Scientist: The target is a bacterial gamma-glutamylcyclotransferase AIG2-like domain-containing protein: MQRLFVYGSLGPGRPNEHLMQKIGGQWQAASLRGRLLEKGWGAGMGFPGLAIDADGEEIHGHVFVSDRLAEHWPALDEFEGSEYRRVATRVTLADGAQVDAYVYALRD

The starting binder is this nanobody: EVQLVESGGGLVQAGGSLRLSCVASGITSGLDRAAWYRQPPGNERDWVATIVRSFELEADSVKGRFTVSRDNAKNTLYLQMNSLEPEDTATYYCWDMKRMIWGQGTLVTVSS

Structure prediction before any mutation:
Amino acid sequence: MQRLFVYGSLGPGRPNEHLMQKIGGQWQAASLRGRLLEKGWGAGMGFPGLAIDADGEEIHGHVFVSDRLAEHWPALDEFEGSEYRRVATRVTLADGAQVDAYVYALRD
Amino acid sequence: EVQLVESGGGLVQAGGSLRLSCVASGITSGLDRAAWYRQPPGNERDWVATIVRSFELEADSVKGRFTVSRDNAKNTLYLQMNSLEPEDTATYYCWDMKRMIWGQGTLVTVSS
Repeated sequence: MQRLFVYGSLGPGRPNEHLMQKIGGQWQAASLRGRLLEKGWGAGMGFPGLAIDADGEEIHGHVFVSDRLAEHWPALDEFEGSEYRRVATRVTLADGAQVDAYVYALRD
Repeated sequence: EVQLVESGGGLVQAGGSLRLSCVASGITSGLDRAAWYRQPPGNERDWVATIVRSFELEADSVKGRFTVSRDNAKNTLYLQMNSLEPEDTATYYCWDMKRMIWGQGTLVTVSS
């Protein structure tokens, strides 16, 4: 899977975007359903963590698309740390199309 | 309170080398997600290099010349800068990616 949904500090224009810039890829606006909680290491700095929830609110973010993600998953997993886990989900693009993507969501 | 203090900047001739240090204080969990940025005079801050636990990444403009490293026992981040060029002149900043804090900066001037 060559897609990562980003809703926090790695996103376009956000403080840690340089990590994604080094991987190299393209951004597409997207959303998924869930809840943003004041949990995770970034919450106190305005980057709450995600709990995926089909009955939740619409969470706007971006999908990062890159053939190079496969070689960088270990680095991204280490960056996010043990409070998050990488899970597969479906996200909605700006044109309404649904695609598969990974997302870092709060570990239960 | 977490604070980052950079050192090692100064005046150096083109082709020379410098080693920058960034010492973190007030940290209990280490400096394991950190980066170097630089701000050339009159310009915005540019990303230079990042270290995330087991991985090091460098911007293409410095690849092969700059090396980021870390000593976890000392909570210190390093930037080894070799083959310096006048275009490398900037204030160099340490960035803690997890806590989203900047150091005060250290000035590097490369003369021809």

However plausible they seem, all structures and binding effects here are computed, not measured.

The first mutant is R53V/K98R, in CDR2 and CDR3. The starting binder has no reliable pose, so the old residues' contacts are unknown. Would you expect this pair to help it engage the target?

Colleague: Yes, it is predicted to help greatly, and it becomes the incumbent, the design we build on. V53 rests against target E78, while R98 lies against target W41 and forms a salt bridge with E83. Arginine's flat, charged tip may suit that aromatic and acidic patch, but neither substitution can be credited alone.

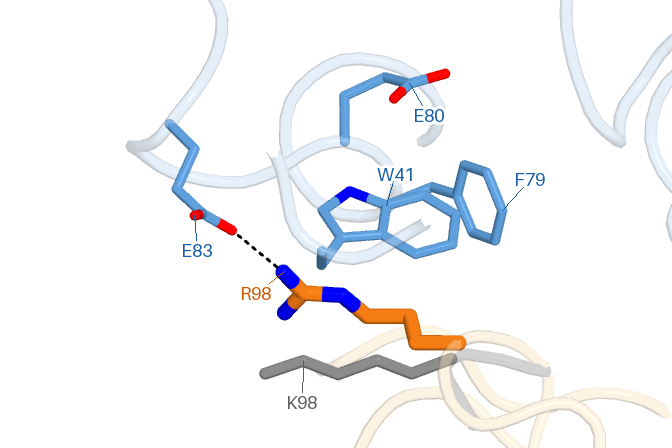
K98R with target W41, F79, E80 and E83, showing the old side chain in gray, the new in orange and target residues in blue. Only one of the repeated predictions is pictured each time, with dashes for its possible hydrogen bonds; the description keeps to bonds found in a majority of the models.

Scientist: In CDR3, W95 sits against target P15 and hydrogen-bonds to N16. Does W95T retain less affinity than the incumbent?

Colleague: Yes, its predicted affinity is far lower, and no dependable pose emerges. Threonine is probably too small to replace a ring that both covers the proline and reaches the asparagine.

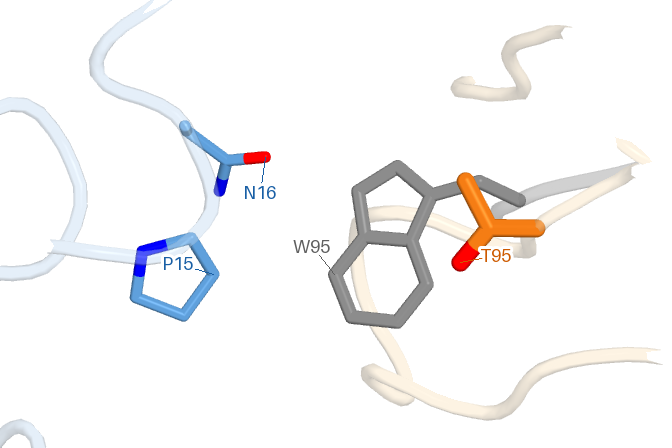
W95T with target P15 and N16.

Scientist: R33 in CDR1 hydrogen-bonds to the backbone of target E78 and F79 and leans on F79. T50 in CDR2 hydrogen-bonds to target H18. Could R33K/T50S boost binding?

Colleague: No, it is expected to reduce binding. S50 keeps its bond and K33 still holds target F79, but the bond to E78 goes, as does binder L57's contact with target K22. Lysine may be unable to span two backbone carbonyls as arginine does, though T50S could also contribute.

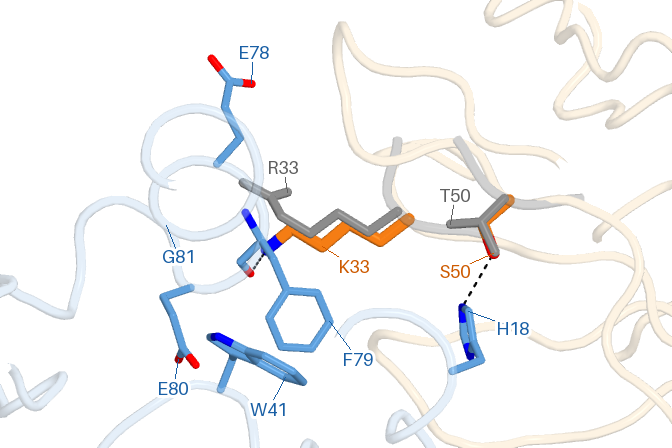
R33K/T50S with target H18, W41, E78, F79, E80 and G81.

Scientist: T50L/R98K changes that same threonine and the arginine touching target W41 and E83. What is the expected outcome?

Colleague: Binding is likely to be greatly impaired. L50 touches target H18 and L19 but cannot supply the hydrogen bond, and K98 still meets target W41 but lacks the salt bridge. Either lost polar contact could be responsible.

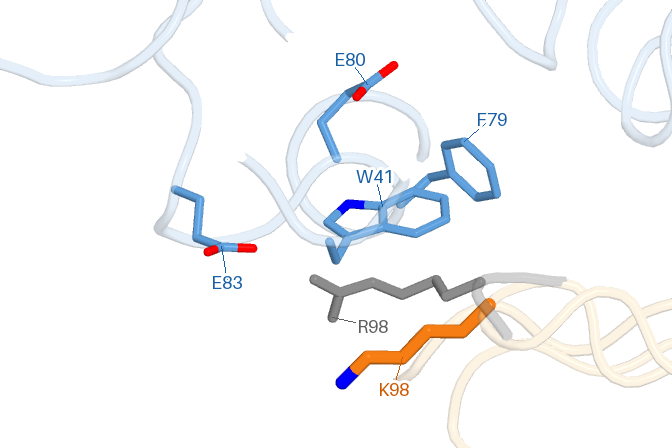
R98K with target W41, F79, E80 and E83.

Scientist: In CDR2, F55 touches target A75, and E58 hydrogen-bonds through its backbone to target K22. Would F55N/E58Q disrupt binding?

Colleague: Yes, predicted binding weakens. Both contacts survive and N55 adds a hydrogen bond to target E78, so the contacts don't explain the decline.

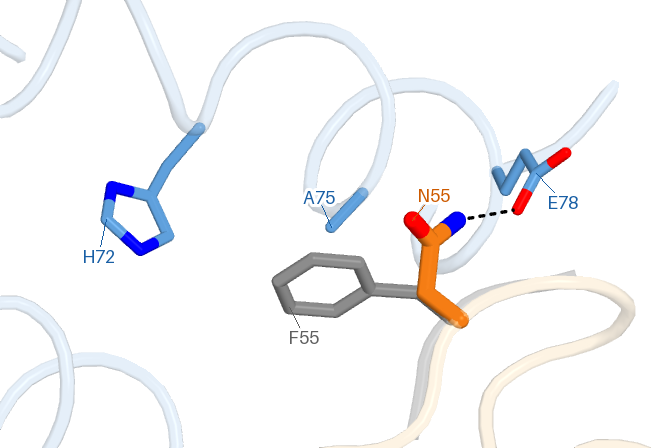
F55N with target H72, A75 and E78.

Scientist: R33I/R98H replaces the arginine on target E78 and F79 and the one on target W41 and E83. True or false: it would outperform the incumbent.

Colleague: False, it is predicted to fall far short, with no trustworthy pose. Isoleucine has no side-chain hydrogen-bond donor, and histidine is shorter than arginine and mostly neutral. Either change might be to blame.

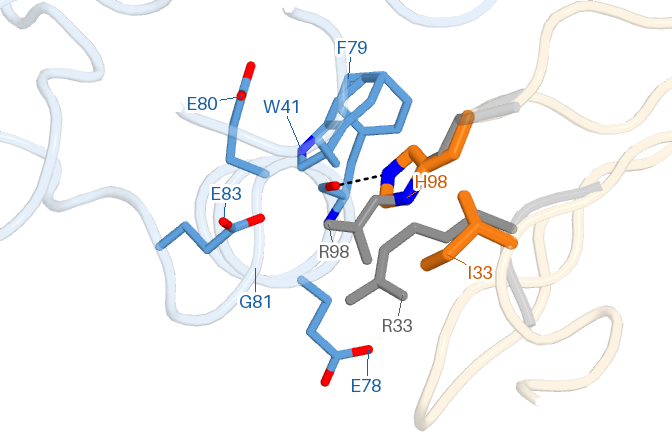
R33I/R98H with target W41, E78, F79, E80, G81 and E83.

Scientist: In CDR3, M97 nestles against target N16, H18 and F79, its backbone hydrogen-bonding to N16, while R99 only grazes target M45. Would you expect M97R/R99T to help?

Colleague: No, the prediction is that it severely hinders engagement, leaving the binder's placement uncertain. I suspect the charge introduced at the well-packed position 97, but this pair doesn't isolate it.

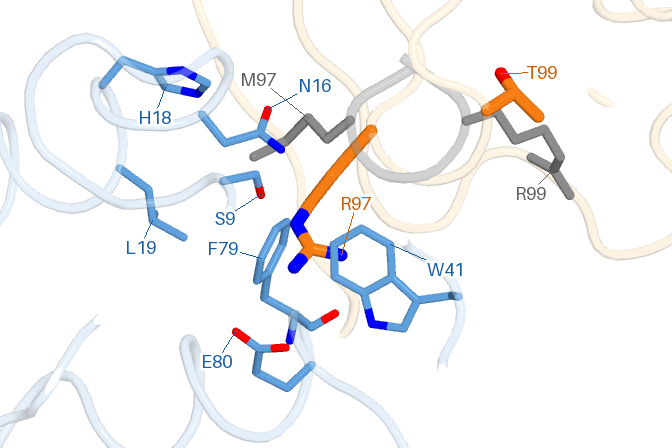
M97R/R99T overlaid on the incumbent's pose, with target S9, N16, H18, L19, W41, F79 and E80.

Scientist: Back to R33, which holds the target backbone at E78 and F79. Does R33L alone retain less affinity?

Colleague: Yes, much less in the prediction, and no clear binding mode remains. Leucine offers hydrocarbon surface but no side-chain hydrogen bonds, which suggests that arginine's reach and polar tip matter here.

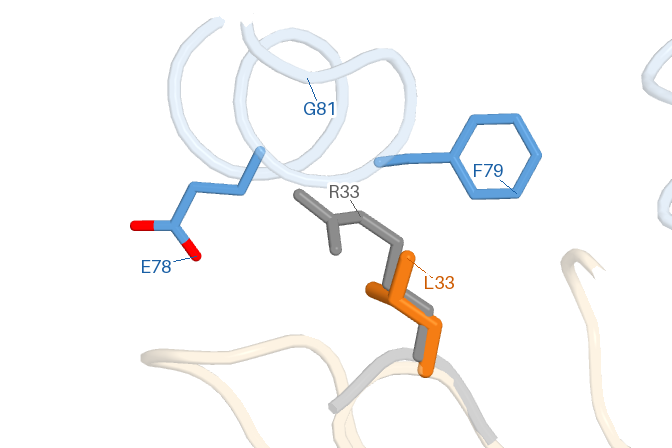
R33L with target E78, F79 and G81.

Scientist: M100 in CDR3 lies against target M45 and F47. Could M100D strengthen binding?

Colleague: No, modelled binding drops. D100 keeps target M45 but loses F47, and a carboxylate probably suits this nonpolar patch poorly. Elsewhere, binder R33, L57 and W95 gain contacts with target W41, L19 and M45, respectively. However, R33 stops resting on target F79, and binder Y37 and W95 lose their hydrogen bonds to target H18 and N16.

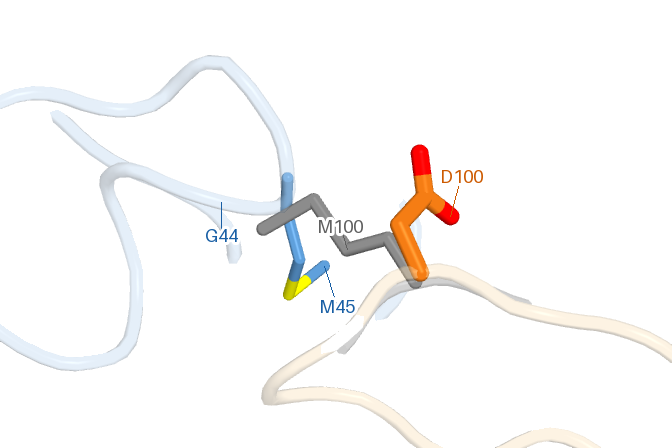
M100D with target G44 and M45, the earlier binder overlaid on the mutant's pose.

Scientist: R33T/F55R alters that backbone-binding arginine and the phenylalanine on target A75. What should we expect relative to the incumbent?

Colleague: Predicted binding is heavily impaired, without a credible pose. Losing R33 may be enough, judging from R33L, so the effect of F55R is unclear.

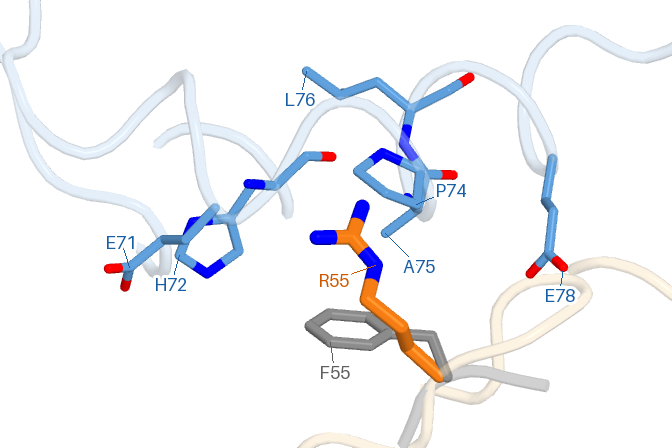
F55R overlaid on the incumbent's pose, with target E71, H72, P74, A75, L76 and E78.

Scientist: E58D shortens the residue whose backbone bonds to target K22. Would it disrupt binding?

Colleague: No, it is predicted to enhance binding, and this mutant becomes the incumbent. D58 makes the same backbone bond, so the contacts don't account for the gain. Perhaps the shorter side chain keeps a negative charge near the lysine with less flexibility.

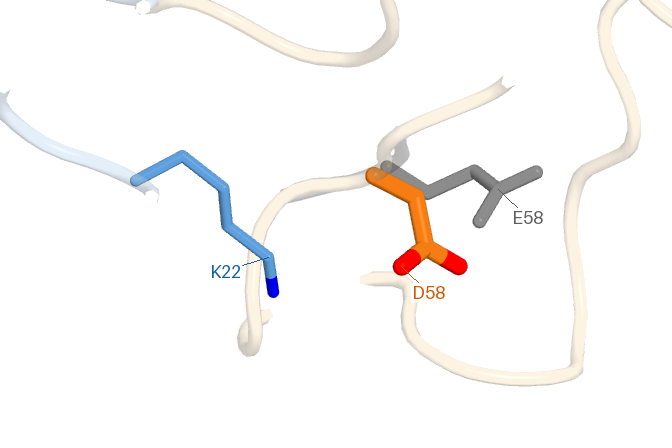
E58D with target K22.

Scientist: T50P replaces the threonine bonded to target H18. True or false: it would outperform the new incumbent.

Colleague: False, it is expected to do far worse, and its pose is unresolved. Proline lacks both the hydroxyl and a backbone NH, so it may distort the strand as well as remove the bond.

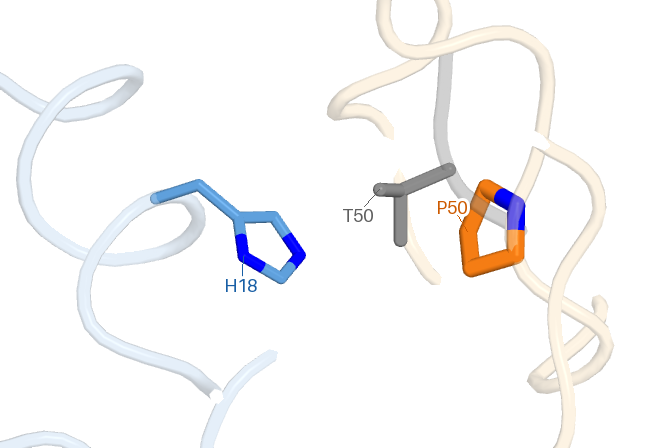
T50P with target H18.

Scientist: In CDR2, S54 hydrogen-bonds to target E78 through both backbone and side chain, and L57 touches target K22. Would you expect S54V/L57R to help?

Colleague: No, it is predicted to hinder engagement badly, with no convincing pose. Valine loses the hydroxyl, and arginine may be repelled by the target lysine, but their effects can't be separated.

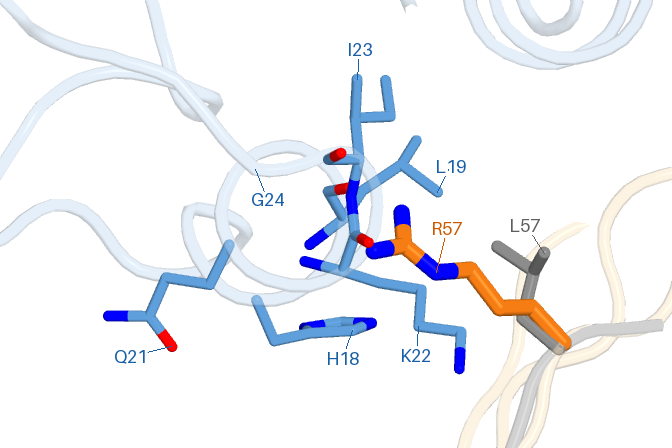
L57R overlaid on the incumbent's pose, with target H18, L19, Q21, K22, I23 and G24.

Scientist: D58 has its backbone bond to target K22. In this incumbent, R98 rests on target W41 and hydrogen-bonds to the backbone of E80. Does D58Y/R98N retain less affinity?

Colleague: Yes, computed affinity is far lower, and the binder can't be placed reliably. Asparagine probably lacks arginine's reach, while tyrosine swaps a charge for bulk. Either or both could matter.

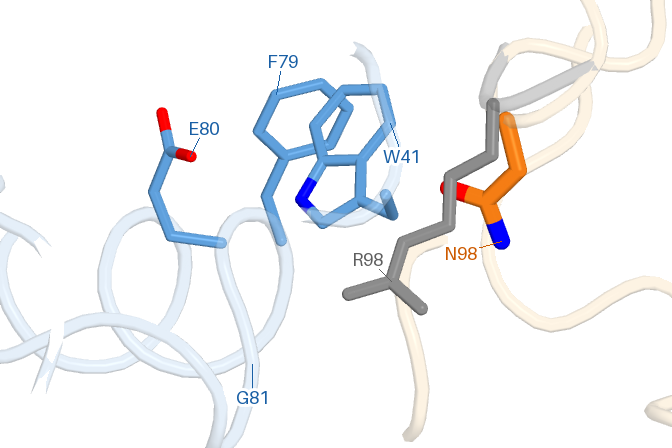
R98N overlaid on the incumbent's pose, with target W41, F79, E80 and G81.

Scientist: L57 rests against target K22. Could L57F boost binding?

Colleague: Yes, predicted binding rises, and L57F joins the incumbent. F57 keeps target K22 and also reaches L19, H72 and A75, so the larger ring seems to bridge two helical stretches. Binder S54 loses both hydrogen bonds to target E78, which suggests they are dispensable here.

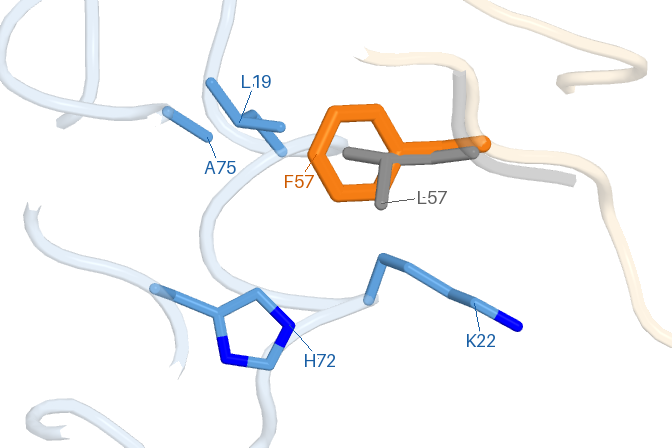
L57F with target L19, K22, H72 and A75.

Scientist: M97 still sits among target N16, H18 and F79. What is the expected outcome of M97R alone?

Colleague: Binding is predicted to be greatly impaired, with no well-defined pose. This substitution is therefore damaging even without R99T, probably because a long, charged side chain fits poorly between the target's rings.

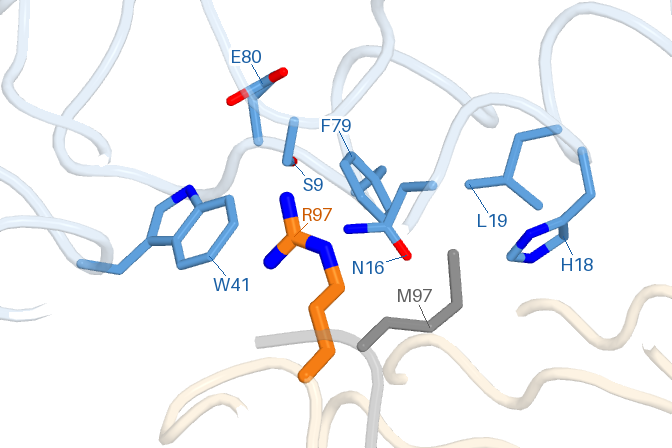
M97R with target S9, N16, H18, L19, W41, F79 and E80.

Scientist: M97Q puts glutamine among those same target residues. Would it disrupt binding?

Colleague: Yes, modelled binding is severely disrupted, again without a reliable pose. Glutamine is neutral and close to methionine in size, so the site appears to need nonpolar character.

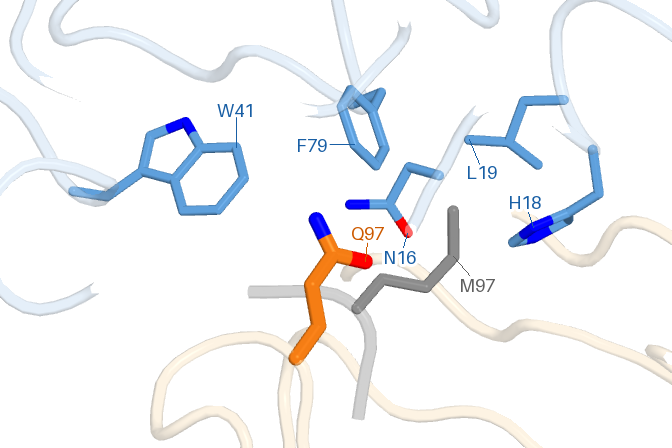
M97Q with target N16, H18, L19, W41 and F79.

Scientist: Which design comes out best overall?

Colleague: The one carrying R53V/L57F/E58D/K98R, which has a confidently modelled interface and is predicted to bind far better than the start: EVQLVESGGGLVQAGGSLRLSCVASGITSGLDRAAWYRQPPGNERDWVATIVVSFEFDADSVKGRFTVSRDNAKNTLYLQMNSLEPEDTATYYCWDMRRMIWGQGTLVTVSS

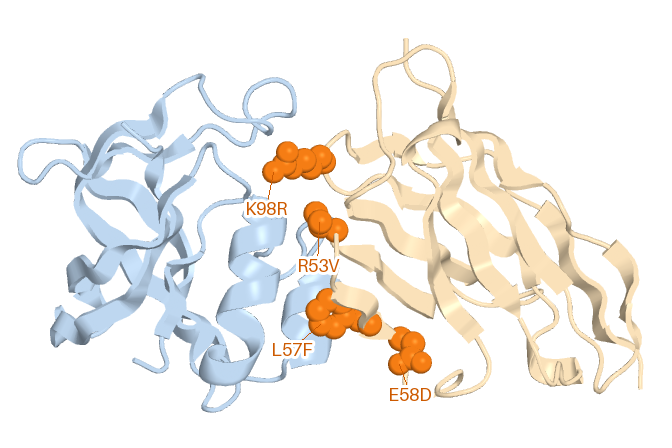
The final complex, with the target pale blue, the binder pale orange and side chains that differ from the start as orange spheres.

Scientist: What does this target want from a binder?

Colleague: The predictions favor hydrophobic CDR3 side chains: W95 on target P15 and N16, M97 among target N16, H18 and F79, and M100 on target P15, M45 and F47. They also favor arginine at binder position 33, bonding to the target backbone at E78 and F79. R98, on target W41 and E80, looks useful too, though it is never changed alone.

In CDR2, they favor an aromatic ring at 57 and aspartate over glutamate at 58. Binder V52, V53 and F55 cover the target helix from P74 to F79, and T50 offers a hydroxyl to target H18. The framework also takes part, with Y37 bonding to target H18, W47 touching target H18 and K22, and D60 forming a salt bridge with that lysine.

The predictions argue against polar or charged residues at binder position 97, an acid at 100, a small residue at 95, proline at 50 and replacing R33.